# Nanobody mutations against a CbbQ/NirQ/NorQ C-terminal domain-containing protein

The target is a CbbQ/NirQ/NorQ C-terminal domain-containing protein from Thermodesulfobacteriota.

Target sequence: MLEPLSPEQLQDYLYFALETAGNRQLMTDELILTLSAHAANNLRVLNQMAAELLATAAQENLPRLDEALFFKLFSPPMTKSQHRRRK

Starting nanobody, numbered sequentially along the chain: QVQLVESGGGPVEAGGSLRLSCAASGRTSSIRRLAWFRQAPGKEREFLSVLYTSINRVSIADSVKGRFTMSRDPAKITVYLQMNGLKPEDTAVYYCAAQTRRRGLYVDDPSIYDDWGQGTQVTVSS

The two are predicted to dock like this:
Amino acid sequence: MLEPLSPEQLQDYLYFALETAGNRQLMTDELILTLSAHAANNLRVLNQMAAELLATAAQENLPRLDEALFFKLFSPPMTKSQHRRRK
Amino acid sequence: QVQLVESGGGPVEAGGSLRLSCAASGRTSSIRRLAWFRQAPGKEREFLSVLYTSINRVSIADSVKGRFTMSRDPAKITVYLQMNGLKPEDTAVYYCAAQTRRRGLYVDDPSIYDDWGQGTQVTVSS
């Protein structure tokens, strides 16, 4: 059954999965909120984003995942008029 | 506002079992999470288990996993804590707690729970 889930249900799914795996502290509260808000009310989308974050964490040996990593991986590119990132 | 009433506590011999009940009333549709905690004399409240109502899933604290299980009556807002293999160190007041506000995300933090029962005493003799 693939019914839409509210952001609150997605948050609880993440908490449940992290607690079950023994890794509740792996994600900050801010990341959990951000993931649930950006998952388009869809558990499959949530799982895909979480999997990419976990893969990055494993490759870079990160002990904790935060909101900054989420935006690094999933944000659209910024335009020049918005930032002076090019050096 | 949610009102919570625990029952089923009492004296029990080591190795025995008890089943605690928590009956919820009032604005029960607003309950996001429903949890069991306990508090031994001189100690802080300890998280035991939580029901995530929106996804109908239960999580159990590692310290009691394998001995305690949490369940709900599917037709009611009543949750149970089945406690097996009880030890003297399980002696405590057992509390049911409900989170109804959408703040606070760590389920083992007592401060996120807005409504608490009065508690039921469990005393395990050796």

All structures and outcomes here come from computational predictions, not from measurements of binding.

## Trial 1: Y106V

Mutating Y to V at position 106, in the nanobody's CDR3, gives a better predicted binder than the starting design. The tyrosine rests against target R24, whereas the valine only grazes target Y15 and D29. Binder S54 also loses its hydrogen bond to target D12.

The valine's own contacts do not explain the gain, although a smaller side chain may let the loop settle more comfortably. This variant becomes the current lead.

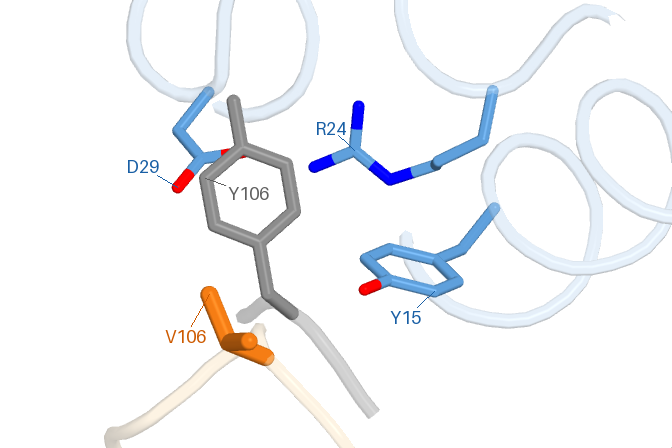
Y106V with target Y15, R24 and D29, showing the old side chain in gray, the new one in orange and target residues in blue. In every panel, a dashed line is a polar contact in that particular model; the discussion ignores those that don't recur across predictions.

## Trial 2: Y52F

With Y changed to F at position 52 in CDR2, predicted binding is essentially unchanged. Both rings lie against target D12, Y15 and F16, and binder S54 regains its hydrogen bond to D12. The ring appears to do the work here, with little help from the hydroxyl. The mutation is not kept.

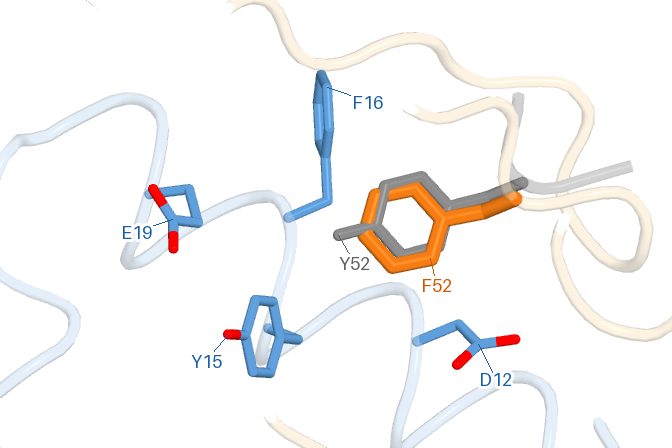
Y52F with target D12, Y15, F16 and E19.

## Trial 3: V107L

The mutation of V to L at position 107 in CDR3 is predicted to impair binding. Valine contacts target Y15, while leucine meets target E19 instead. Binder I55 picks up target F16, but binder R32 loses its hydrogen bond to Q11, and binder R102 and L105 lose contact with E8 and L33, respectively.

Trading an aromatic neighbor for a charged one is probably a poor exchange for a nonpolar side chain. The current lead retains V107.

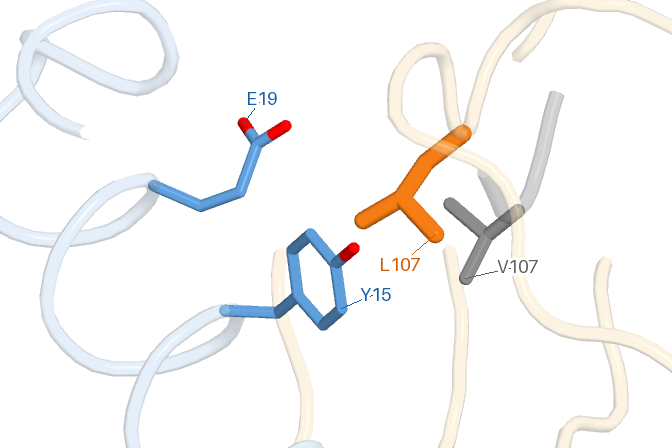
V107L with target Y15 and E19.

## Trial 4: L105G

Replacing L with G at position 105 in CDR3 leaves the modelled interface about as good as before. In the current lead, the leucine touches target Q11, Y15, D29, I32 and L33. Glycine gives up this packing and forms a backbone hydrogen bond to Y15. Binder S54 exchanges its contact with target Q9 for a hydrogen bond to D12, and binder R102 loses its packing and salt bridge with E8.

The new hydrogen bonds may offset the losses, or the leucine may matter less than its many neighbors suggest. L105 stays.

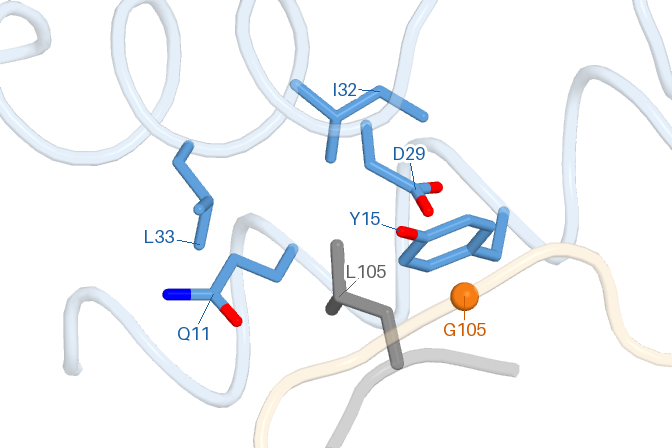
L105G with target Q11, Y15, D29, I32 and L33.

## Trial 5: S59G

Changing S to G at position 59 in CDR2 makes no appreciable difference to predicted binding. The serine forms a hydrogen bond with target E19, and the glycine has no consistent partner on the target. That bond therefore seems dispensable, as polar contacts often are when water can replace them. The current lead is unchanged.

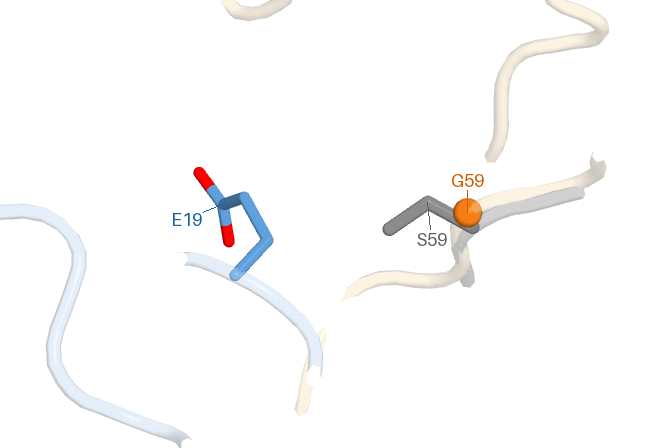
S59G with target E19.

## Trial 6: S59P

A mutation of S to P at position 59 is predicted to destabilize the complex severely. The nanobody can no longer be placed reliably on the target, so there are no new contacts to interpret.

Losing the serine's bond to target E19 is an unlikely cause, since glycine loses it too. More plausibly, proline's constrained backbone and missing amide hydrogen distort this part of CDR2. The mutation is discarded.

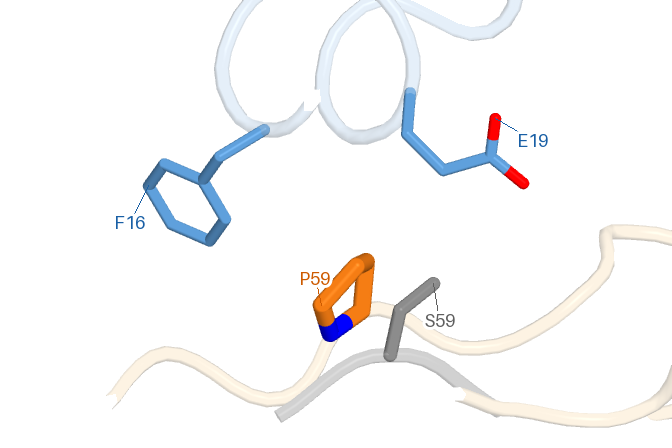
S59P with target F16 and E19.

## Trial 7: Y52F and V107M

When Y to F at position 52 is combined with V to M at position 107, the modelled interface improves greatly. Binder F52 keeps the tyrosine's contacts with target D12, Y15 and F16. Binder M107 preserves the valine's contact with Y15, adds a backbone hydrogen bond to it and also reaches target E19. Elsewhere, binder I55 gains target F16, binder R102 loses its packing and salt bridge with E8, and binder L105 loses L33.

Y52F alone is neutral on the same background, which points to the methionine, either by itself or together with F52. Its flexible, unbranched chain seems able to span Y15 and E19, where valine and leucine each contact only one. Both mutations enter the current lead.

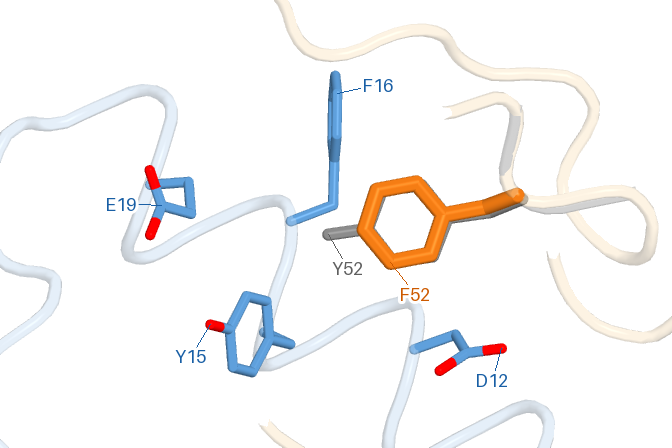
Y52F with target D12, Y15, F16 and E19.

## Trial 8: R33H and S54R

Predicted binding is much weaker after mutating R to H at position 33 in CDR1 and S to R at position 54 in CDR2. The salt bridge from binder R33 to target D12 becomes a hydrogen bond from histidine. Binder S54 touches target Q9, while R54 makes a backbone hydrogen bond to Q9 and a salt bridge with E8. Binder R32 loses its bond to Q11, and binder M107 its backbone bond to Y15. Binder I55 gains Q9, and binder L105 shifts from I32 to L33.

Histidine is shorter than arginine and mostly uncharged at neutral pH, so it may be a poor partner for D12. The two mutations cannot be judged separately, and neither is kept.

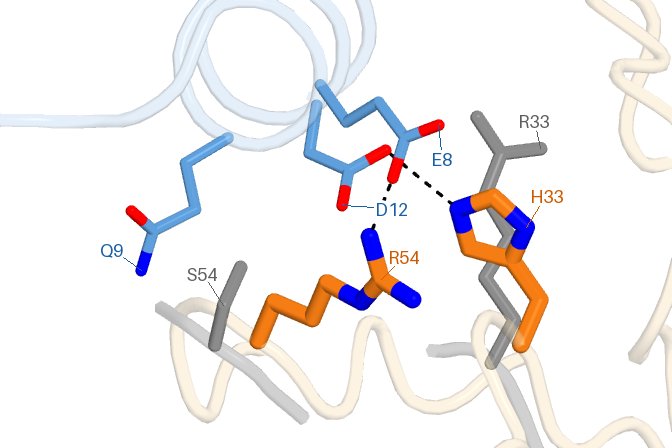
R33H and S54R with target E8, Q9 and D12.

## Trial 9: S54L

The mutation of S to L at position 54 is predicted to stabilize the complex. Serine contacts only target Q9. Leucine lies against both E8 and Q9 and forms a backbone hydrogen bond to Q9, with no contact changes elsewhere.

Although these target residues are polar, their side chains have nonpolar stems that a leucine can cover. This extra packing and the backbone bond probably account for the gain. L54 joins the current lead.

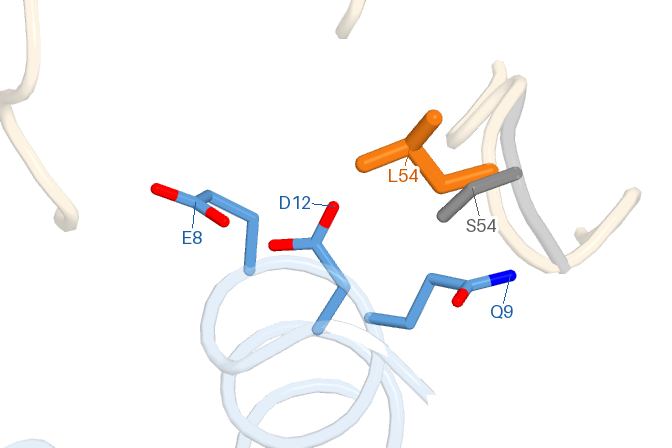
S54L with target E8, Q9 and D12.

## Trial 10: R32H and L54Y

Changing R to H at position 32 in CDR1 along with L to Y at position 54 yields a far poorer predicted binder. Binder R32 touches target E8, hydrogen-bonds to Q11 and forms a salt bridge with D12, but histidine keeps only the E8 contact. Binder Y54 still touches target Q9 but lacks the leucine's E8 contact and backbone bond.

Binder R102 gains a salt bridge with D12 and a hydrogen bond to the E8 backbone, apparently without making up the difference. Both mutated sites lose interactions, so either could be responsible. The current lead stands.

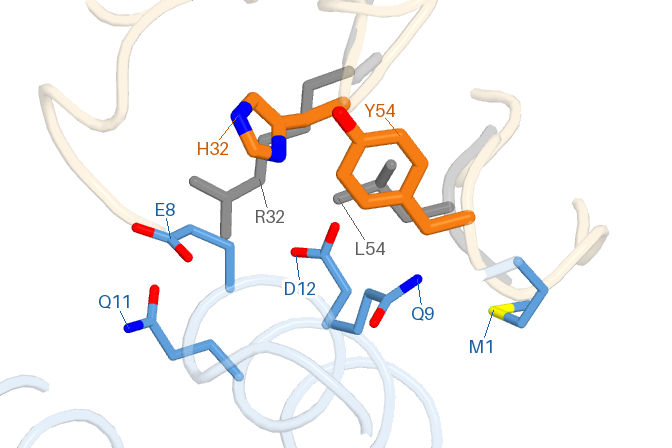
R32H and L54Y with target M1, E8, Q9, Q11 and D12.

## Trial 11: R57F

With R mutated to F at position 57 in CDR2, the modelled interface deteriorates sharply. The arginine lies against target F16, and the variant has no dependable bound arrangement.

Two phenylalanines might seem a natural pair, but arginine's flexible chain and flat, charged tip also suit an aromatic ring. Its charge may additionally help near this acidic surface, though the contacts do not establish the cause. R57 is retained.

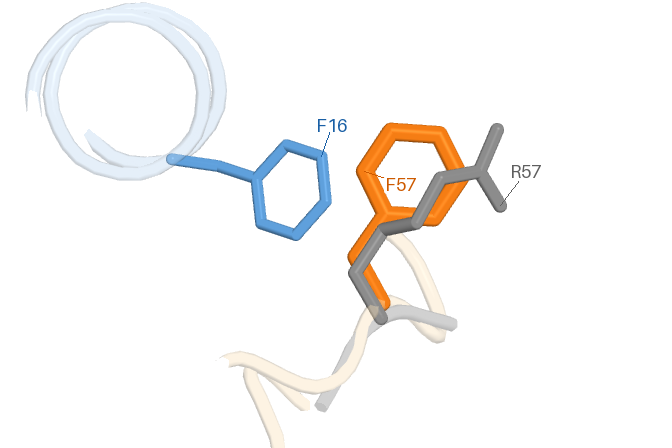
R57F with target F16.

## Trial 12: R32A and F52Y

Together, R to A at position 32 and F to Y at position 52 are predicted to impair binding. Alanine loses the arginine's interactions with target E8, Q11 and D12, apart from a faint touch on D12. Binder Y52 keeps D12 and F16 and gains a hydrogen bond to target E19, but loses Y15. Binder M107 also loses its packing and backbone bond with Y15, and binder L105 loses I32. Binder R102 gains contact with E8 and a salt bridge with D12.

The earlier equivalence of Y and F makes the missing arginine a likely cause. However, that comparison lacks M107, so the tyrosine could also contribute by disturbing the contacts around Y15. Neither mutation is carried forward.

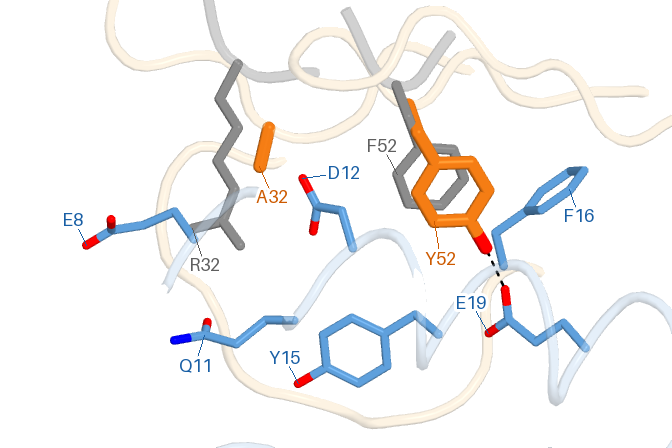
R32A and F52Y with target E8, Q11, D12, Y15, F16 and E19.

## Trial 13: S59E

Mutating S to E at position 59 produces a poorer predicted binder. In the current lead, the serine only brushes target F16. Glutamate contacts F16 and E19 and hydrogen-bonds to both the side chain and backbone of target T20. Binder R102 also gains packing and a salt bridge with target E8.

The added contacts do not explain the decline. Placing a negative charge beside E19 may cost more than they return. S59 remains.

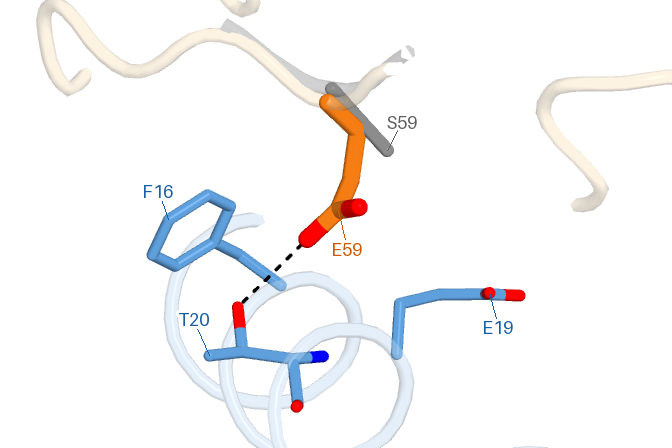
S59E with target F16, E19 and T20.

## Trial 14: M107S

Predicted binding is weaker with M changed to S at position 107. Serine keeps the contact and backbone hydrogen bond with target Y15 but does not reach target E19. Binder L105 loses Y15, while binder S59 gains contact with F16 and a hydrogen bond to E19.

Because the backbone bond survives, methionine's advantage probably depends on its side chain covering both Y15 and E19. The current lead keeps M107.

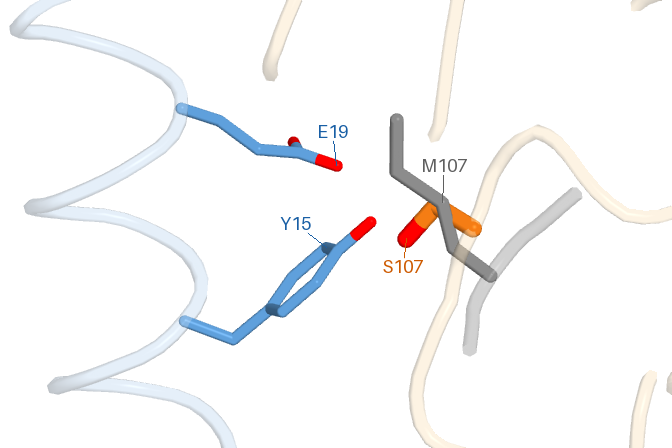
M107S with target Y15 and E19.

## Trial 15: F52G and L54K

The pair of F to G at position 52 and L to K at position 54 is predicted to destabilize the complex greatly. In the current lead, binder F52 covers target D12, Y15 and F16, and binder L54 covers E8 and Q9. With both replaced, the prediction settles on no trustworthy binding mode.

Glycine removes a central ring and may loosen the loop, while lysine puts a charge in place of a nonpolar group. Their separate effects are unknown, and both are dropped.

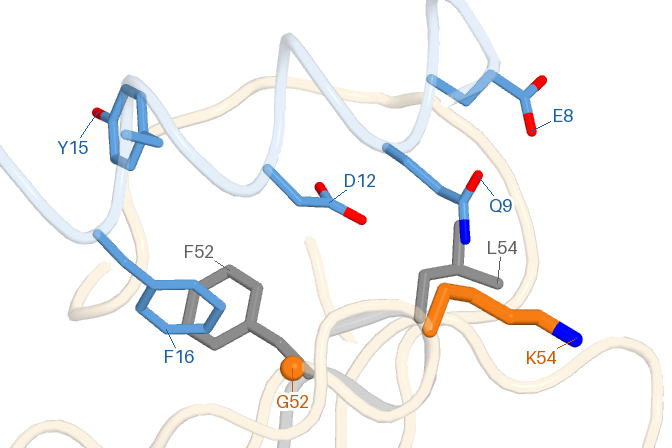
F52G and L54K with target E8, Q9, D12, Y15 and F16.

## Trial 16: I55H

Substituting I to H at position 55 in CDR2 gives a much poorer predicted binder. The isoleucine nestles against target D12, Y13 and F16, whereas the histidine variant's position on the target is too uncertain to interpret. A flat, polar ring probably fits this largely aromatic patch less well than a branched hydrocarbon. I55 is kept.

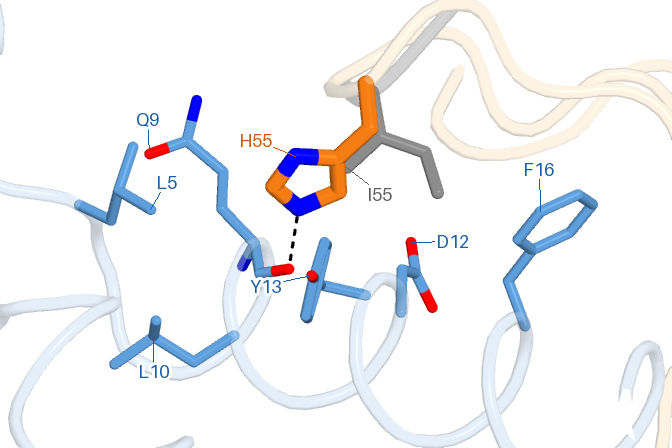
I55H with target L5, Q9, L10, D12, Y13 and F16.

## Final design

The best design is the lead from trial 9, carrying Y52F, S54L, Y106V and V107M. It is a far better predicted binder than the starting nanobody, and its interface is modelled with confidence.

Final sequence: QVQLVESGGGPVEAGGSLRLSCAASGRTSSIRRLAWFRQAPGKEREFLSVLFTLINRVSIADSVKGRFTMSRDPAKITVYLQMNGLKPEDTAVYYCAAQTRRRGLVMDDPSIYDDWGQGTQVTVSS

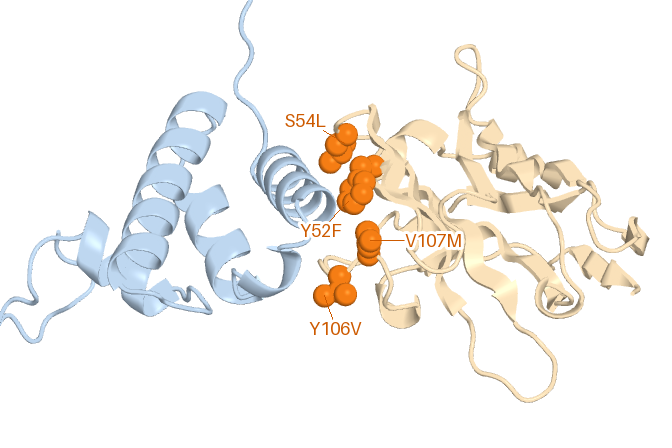
The whole final complex, with the target in pale blue, the binder in pale orange and the side chains that differ from the start as orange spheres.

## What the target wants from a binder

The predictions favor a binder that meets the helical surface running from target E8 to E19 with both positive charge and nonpolar packing. In CDR1, they favor arginines at 32 and 33. Both form salt bridges with target D12, and R32 also reaches E8 and Q11. Every variant replacing either one is a poorer predicted binder, although each also carries a second mutation.

In CDR2, the predictions favor an aromatic ring at 52 against target D12, Y15 and F16, leucine at 54 over E8 and Q9, isoleucine at 55 against D12, Y13 and F16, and arginine at 57 beside F16. Position 59 tolerates a small residue, serine or glycine.

In CDR3, they favor a long, flexible, nonpolar residue at 107, with methionine spanning target Y15 and E19, and valine over tyrosine at 106. Binder L105 contacts target Y15, D29 and I32, but glycine does about as well in an earlier lead.

The single mutations to avoid are histidine at 55, phenylalanine at 57, proline or glutamate at 59, and leucine or serine at 107. Glycine at 52 and arginine, lysine or tyrosine at 54 are suspect, but appear only in paired mutations. An extra salt bridge or hydrogen bond is not enough reason to keep a mutation, since several variants gain one while their predicted binding weakens.